Researcher: The target is an MGMT family protein from Corynebacterium pygosceleis: MRRLRRASASIPEGMWASYGDVGAAIGTGARAVGTMLATGAGFTGAHRILRADGTVSEGFRWADDGDDRDPRSLLVAEGVVFTGAGRAARICRMEVDELRALISAPSPPG

The starting binder is a nanobody: DVQLVESGGGLVQPGGSLRLSCAASESNFSSNTMAWYRQGPGEQRELVAVITSRGIKKYADSVKGRFTISRDNAKNMVYLLMSNLRPEDTAVYYCNRGNGGPWGQGTQVTVSS

Predicted starting complex, target first:
């Protein structure tokens, strides 16, 4: 949980990562990441974690029941480019090594 | 609310260089991912480069190794250093946060011998 909270918080606005990318960065698999997001709380940036094909998971839920924001609309507002196939552009995708570096760095400002 | 002003374009020969600037007026600039887009004649606007709030840089394949995006959070500026320019880089260049929202006027880059 703690490592997943750091990982999700480390994905900047306008970028995304797959469940598998996050899993690789924190030492677990994509399914475990999905389960932890579905059952845990306190995740910042959970909407920036997508399926490997760049789509929002059909099972996506905000941790807070009162949160009804549309994750795709948020991604667009943050600067993620979507292709004609409705998939988040690969130019906006984090590399696993980049994500590992951000997780290990001091907390971002603000 | 957000105003973006691009500058630094011009006419340049193939193989030449230009540095584009983007002045941003938004109050939370340092926390935003910023990007450069371009639109050539008769083409759709395309994403060229991205710089995250933490300084991670991404490029379209067509410009990798030739273009460098950077930011100066103290001045609310984003830059695009373009090197080894080619005629196909001819376009109006825009900075922006994302796919939508108001666009600035852009700055024209023309690469011609």

Where do they meet?

Modeller: The site spans target loops at Pro12 to Met15, Gly79 to Val81 and Arg93 to Glu95, plus nearby helices. Numbering runs sequentially along each chain, without an antibody scheme. The binder's CDR2 lies against target Pro12, Met15, Ile91, Glu98 and Leu102, while CDR1 and CDR3 hydrogen-bond to the target's backbone. Every structure and effect on binding here is computed, and none is measured.

Researcher: What do p.Ser31Lys and p.Thr33Gln do together in the binder's CDR1?

Modeller: The pair is predicted to be neutral, so the start remains the working design. Ser31 only grazes target Glu13, whereas Thr33 hydrogen-bonds to its backbone. The variant's placement is uncertain, leaving its new contacts unknown.

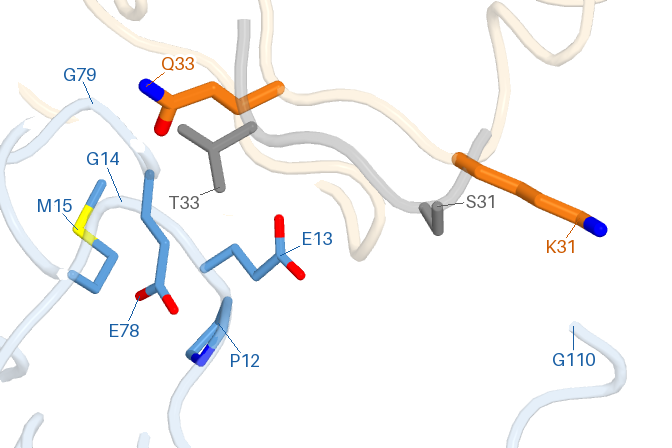
Replacements p.Ser31Lys and p.Thr33Gln near target Glu13 and Gly79, with old side chains gray, new ones orange and target residues blue. The close-ups each come from a single predicted structure, whose polar contacts are dashed; the text counts only contacts that most of the models share.

Researcher: And p.Thr33Trp alone?

Modeller: It underperforms in silico and is dropped. No reliable pose emerges, but a bulky indole may fit poorly where threonine's small hydroxyl reaches the target's Glu13 backbone.

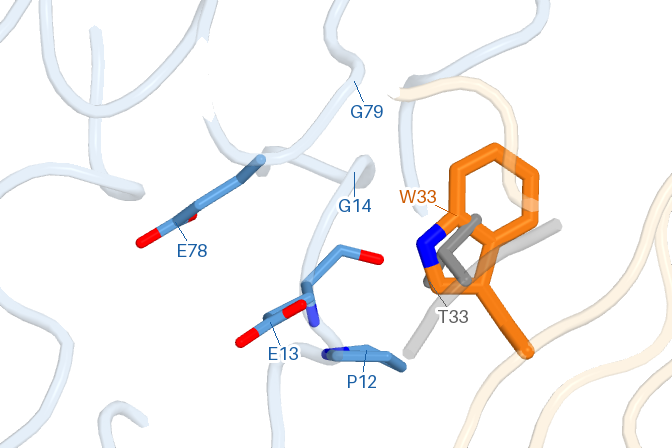
Replacement p.Thr33Trp beside target Pro12, Glu13 and Gly14.

Researcher: What about p.Gly98Glu in CDR3?

Modeller: That is predicted to be deleterious, so glycine stays. It lightly brushes target Val76 and Gly79. The variant cannot be placed with confidence, though a carboxylate plausibly suits neither the backbone carbonyls there nor the target's nearby Glu78.

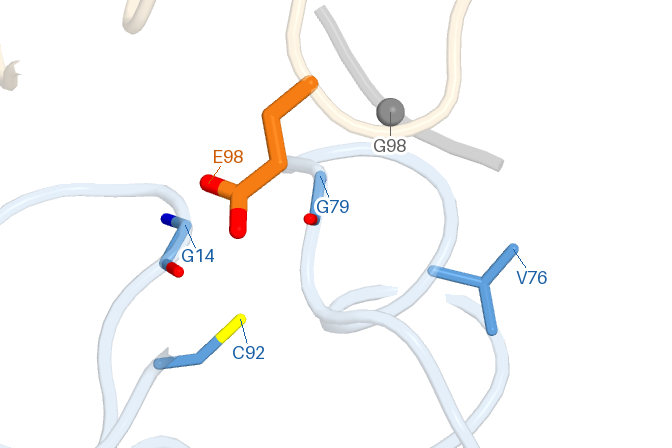
Replacement p.Gly98Glu near target Gly14, Val76 and Gly79.

Researcher: How does CDR2 take p.Thr52His with p.Lys58Ile?

Modeller: The variant is predicted to bind worse and is set aside, its pose unresolved. Thr52 rests against target Pro12 and Met15. Lys58 lies along target Met15 and Ile91, hydrogen-bonds to the Arg93 backbone and forms a salt bridge with Glu98. Isoleucine cannot supply those polar bonds, although histidine may contribute to the loss too.

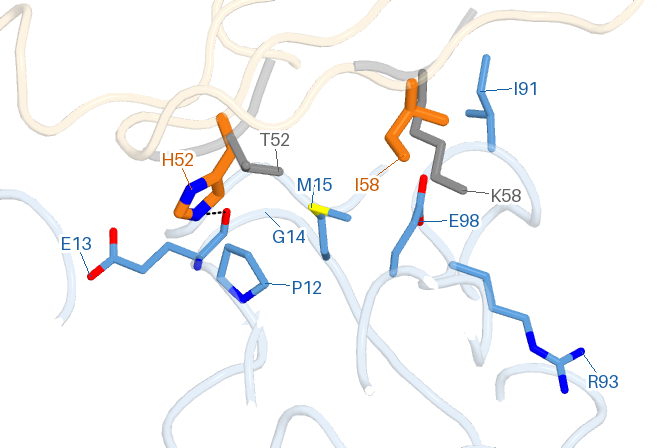
Replacements p.Thr52His and p.Lys58Ile with target Pro12, Met15, Arg93 and Glu98.

Researcher: Suppose we combine p.Thr33Ser, p.Tyr59Trp and p.Asn99Asp.

Modeller: Together they underperform in silico and are not kept. In the working design, Thr33 and Asn99 bond to the backbone of target Glu13 and Val80 respectively, and Tyr59 skims Ile91. Aspartate lacks asparagine's hydrogen-bond donor, but with three changes and no trustworthy pose, the cause stays open.

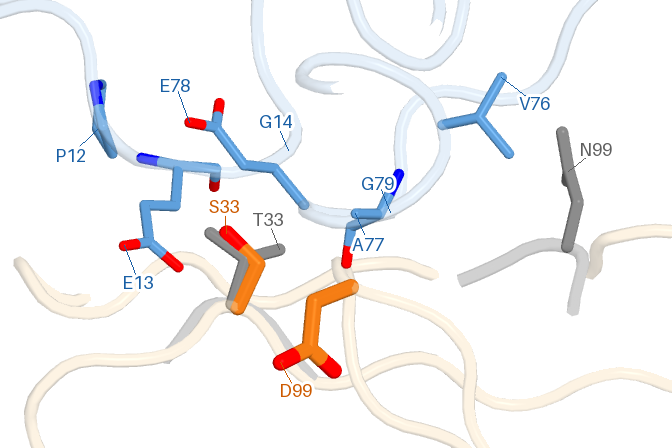
Replacements p.Thr33Ser and p.Asn99Asp near target Glu13 and Val76, with the variant laid onto the earlier design's pose.

Researcher: What if p.Thr33Ser comes with p.Lys58Glu?

Modeller: Worse binding is predicted, and the working design stands. The pose is doubtful, but reversing the charge would turn the salt bridge with target Glu98 into repulsion. Serine's share cannot be separated out.

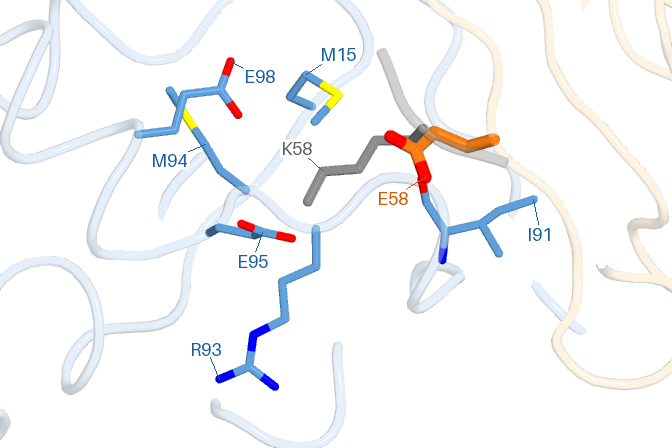
Replacement p.Lys58Glu facing target Arg93, Glu95 and Glu98.

Researcher: How does p.Ile56Lys fare in CDR2?

Modeller: It is predicted to be deleterious, so isoleucine remains. Ile56 nestles against target Glu98 and Leu102. Lysine yields no dependable pose, and I infer that nonpolar packing matters more here than another positive charge near the glutamate.

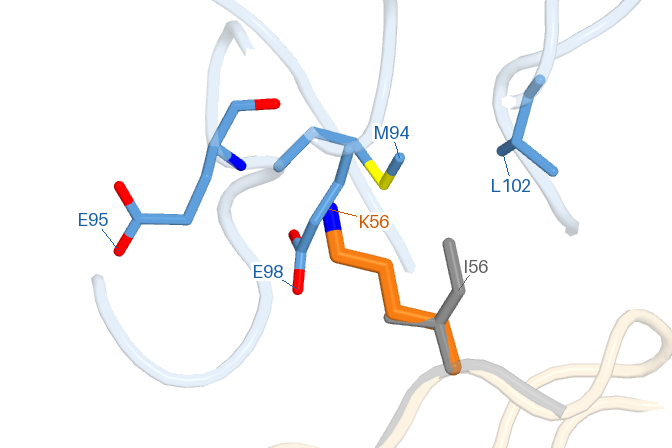
Replacement p.Ile56Lys near target Glu98 and Leu102, with the variant laid onto the earlier design's pose.

Researcher: And p.Asn99Ser in CDR3?

Modeller: The prediction is neutral, and asparagine is retained. Its hydrogen bond to the target's Val80 backbone gives way to serine's faint touch on Val76, suggesting that the bond contributes little.

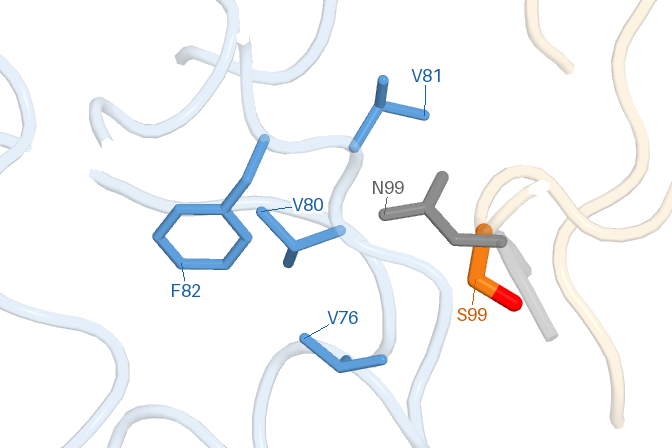
Replacement p.Asn99Ser beside target Val76 and Val80.

Researcher: What happens with p.Thr33Gln and p.Thr52Val?

Modeller: This variant outperforms the start in silico and becomes the working design. Gln33 sits against target Gly79 and bonds to its backbone, replacing threonine's bond to Glu13. Val52 keeps the packing on target Pro12 and Met15, with a methyl in place of a hydroxyl, which may suit those nonpolar partners. Neither replacement is seen alone, so the credit goes to the pair.

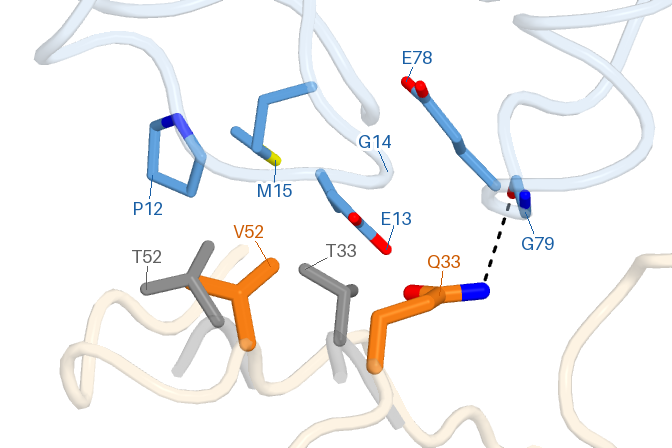
Replacements p.Thr33Gln and p.Thr52Val with target Pro12, Glu13, Met15 and Gly79.

Researcher: From there, what does p.Arg97Tyr do in CDR3?

Modeller: It is predicted to bind worse and is discarded. Arg97 just reaches target Gly79, while tyrosine makes no lasting contact. Elsewhere, binder Arg54 gains a hydrogen bond to the target's Ser10 backbone. These contacts do not explain the decline.

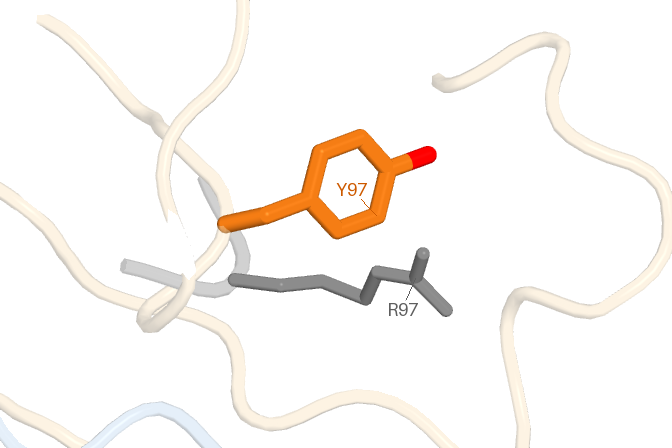
Replacement p.Arg97Tyr, with no target residue close enough to be drawn.

Researcher: Now take p.Gln33Ser, p.Val52Thr and p.Asn99Glu.

Modeller: They are predicted to be strongly deleterious, with no settled pose, and none is kept. The variant gives up the glutamine that bonds to target Gly79 and the valine against Pro12 and Met15. It also adds an acid where Asn99 now brushes target Val76 and Ala77. Any of these could matter.

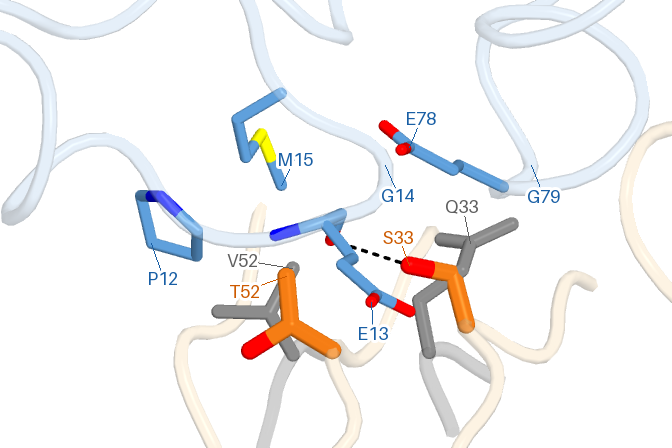
Replacements p.Gln33Ser and p.Val52Thr near target Pro12, Met15 and Gly79.

Researcher: How about p.Val52Phe with p.Lys58Asn?

Modeller: That pair underperforms badly in silico and is rejected. Its geometry is uncertain. Phenylalanine may crowd target Pro12 and Met15, where valine fits, and the short, uncharged asparagine cannot reproduce lysine's salt bridge with target Glu98.

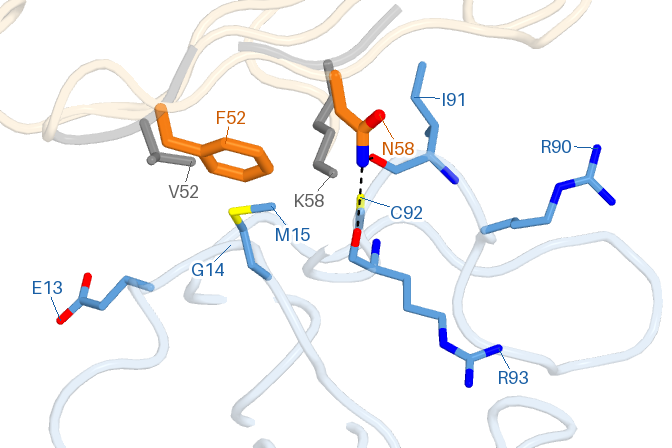
Replacements p.Val52Phe and p.Lys58Asn near target Met15, Ile91 and Arg93.

Researcher: And p.Gln33Glu, p.Arg54Leu and p.Ile56Arg together?

Modeller: Far worse binding is predicted, so the working design holds. At this point Arg54 leans on target Pro12, and Ile56 on Met94, Glu98 and Leu102. Arginine puts a charge into that packing, and glutamate removes the amide donor of Gln33. Without a credible pose, both explanations are tentative.

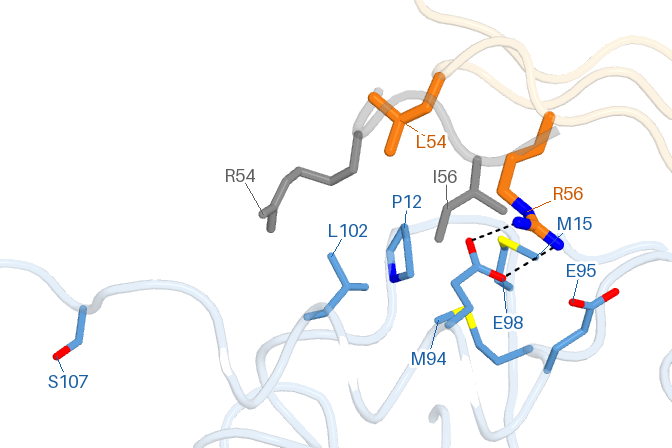
Replacements p.Arg54Leu and p.Ile56Arg among target Pro12, Met94, Glu98 and Leu102.

Researcher: What does p.Lys58Asn do by itself?

Modeller: It is predicted to be deleterious, and lysine stays. The pose is again unclear, but this isolates the position: lysine's reach and charge probably matter for engaging target Arg93 and Glu98. The loss is milder than with p.Val52Phe added, which suggests that phenylalanine carries its own cost.

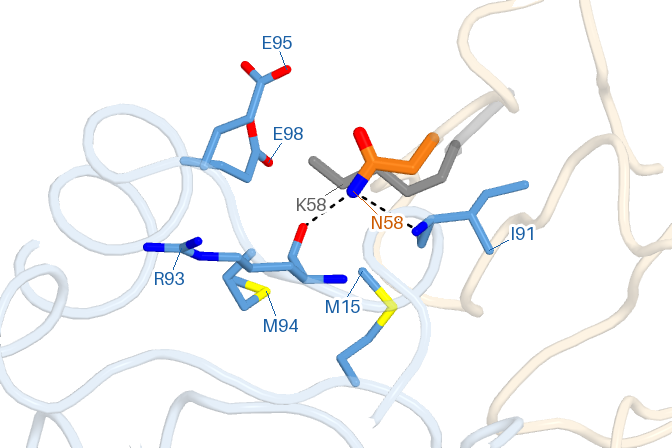
Replacement p.Lys58Asn with target Met15, Ile91, Arg93 and Glu98.

Researcher: What of p.Arg54Tyr and p.Tyr59Phe in CDR2?

Modeller: They come out neutral in silico and are not adopted. Tyr54 trades arginine's contact with target Pro12 for Leu102 and Pro109, and Phe59 skims Ile91 just as tyrosine does. Both positions seem to allow some latitude.

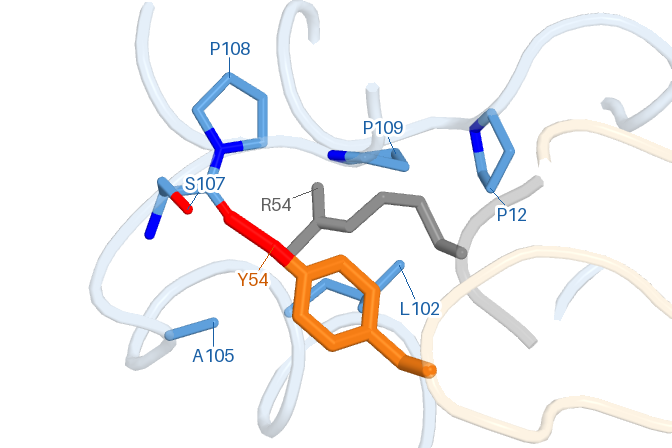
Replacement p.Arg54Tyr near target Pro12, Leu102 and Pro109.

Researcher: And p.Gly98Arg in CDR3?

Modeller: This variant is predicted to bind far better and becomes the working design. Glycine only grazes target Val76, Gly79 and Val80, whereas arginine lies against Gly14 and hydrogen-bonds to the backbones of both Gly14 and Gly79. Binder Gln33 also gains a bond to the target's Glu13 backbone, while Ile56 loses touch with target Met94. A long, positive donor apparently ties the two target loops together, which glutamate could not do through their carbonyls.

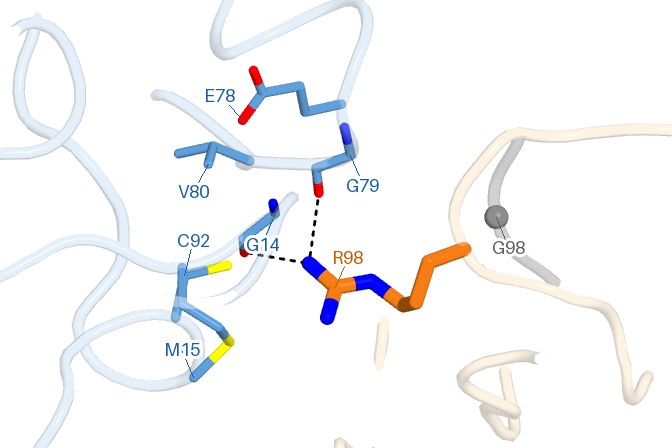
Replacement p.Gly98Arg with target Gly14 and Gly79, with the old binder laid onto the new pose.

Researcher: What follows from p.Ser31Asn, p.Arg54Lys and p.Gly101Thr?

Modeller: The trio is predicted to be beneficial and is carried forward as the working design. Binder positions 31 and 101 make no persistent target contact before or after, and Lys54 gives up arginine's latest packing, on target Leu102 and Ala105. The contacts therefore leave the gain unexplained.

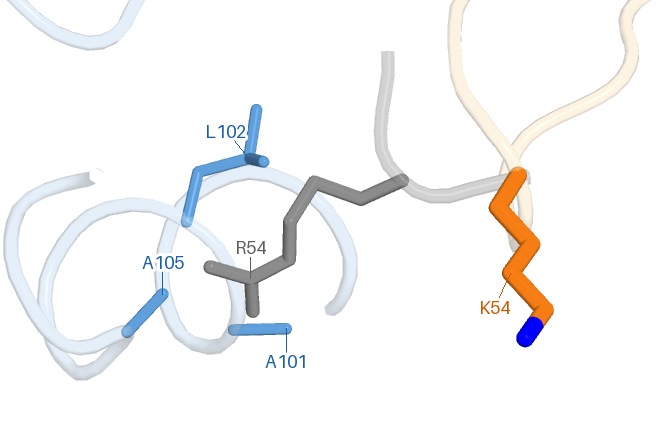
Replacement p.Arg54Lys near target Ala101, Leu102 and Ala105.

Researcher: And p.Asn32Gly, p.Lys54Ala and p.Tyr59His?

Modeller: They underperform by a wide margin in silico and are dropped. Ala54 picks up contact with target Leu102, His59 still grazes Ile91, and binder position 32 stays clear of the target. However, framework Leu47 loses its packing on target Val81. Glycine might loosen CDR1, but no single replacement can be blamed.

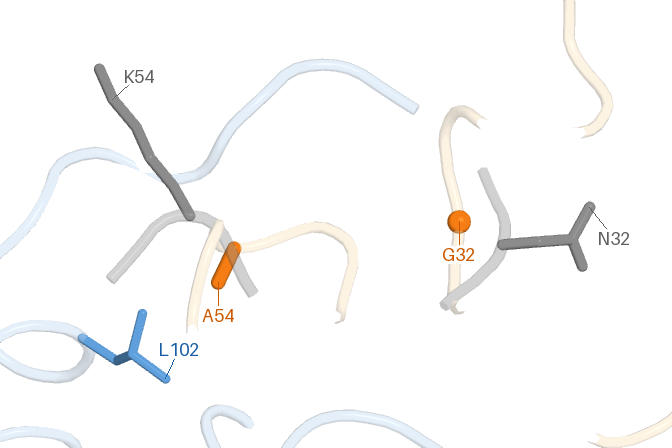
Replacements p.Asn32Gly and p.Lys54Ala, with target Leu102 drawn and the old binder laid onto the new pose.

Researcher: Which design is best overall?

Modeller: It carries p.Ser31Asn, p.Thr33Gln, p.Thr52Val, p.Arg54Lys, p.Gly98Arg and p.Gly101Thr. It is predicted to bind far better than the start, with a confidently modelled interface.

Its sequence is: DVQLVESGGGLVQPGGSLRLSCAASESNFSNNQMAWYRQGPGEQRELVAVIVSKGIKKYADSVKGRFTISRDNAKNMVYLLMSNLRPEDTAVYYCNRRNGTPWGQGTQVTVSS

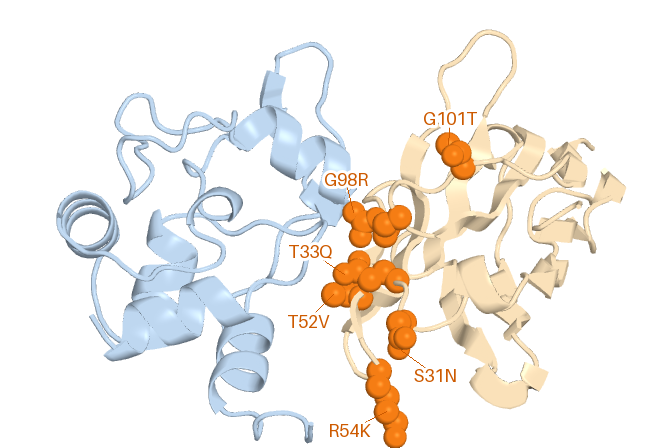
The final complex, with the target pale blue, the binder pale orange and side chains that differ from the start as orange spheres.

Researcher: So what does this target want from a binder?

Modeller: The predictions favor hydrogen-bond donors that reach its loop backbones, above all binder Arg98 at target Gly14 and Gly79, accompanied by Gln33 at Glu13. They favor a long, positive side chain at binder position 58, where lysine engages target Arg93 and Glu98.

Around these sit modest nonpolar residues: Val52 on target Pro12 and Met15, Ile56 on Glu98 and Leu102, and Leu47 on Val81 and Ile91. Binder Asp61 also forms a salt bridge with target Arg90, and Asn99 bonds to the target's Ala77 backbone, though the former is untested and the latter position tolerates serine earlier on.

On the binder, the predictions argue against glutamate at 98, tryptophan at 33, tyrosine at 97, a positive charge at 56 and giving up Lys58. Large rings at 52 and acids at 33 or 99 also look unfavorable, but that evidence comes only from combined replacements.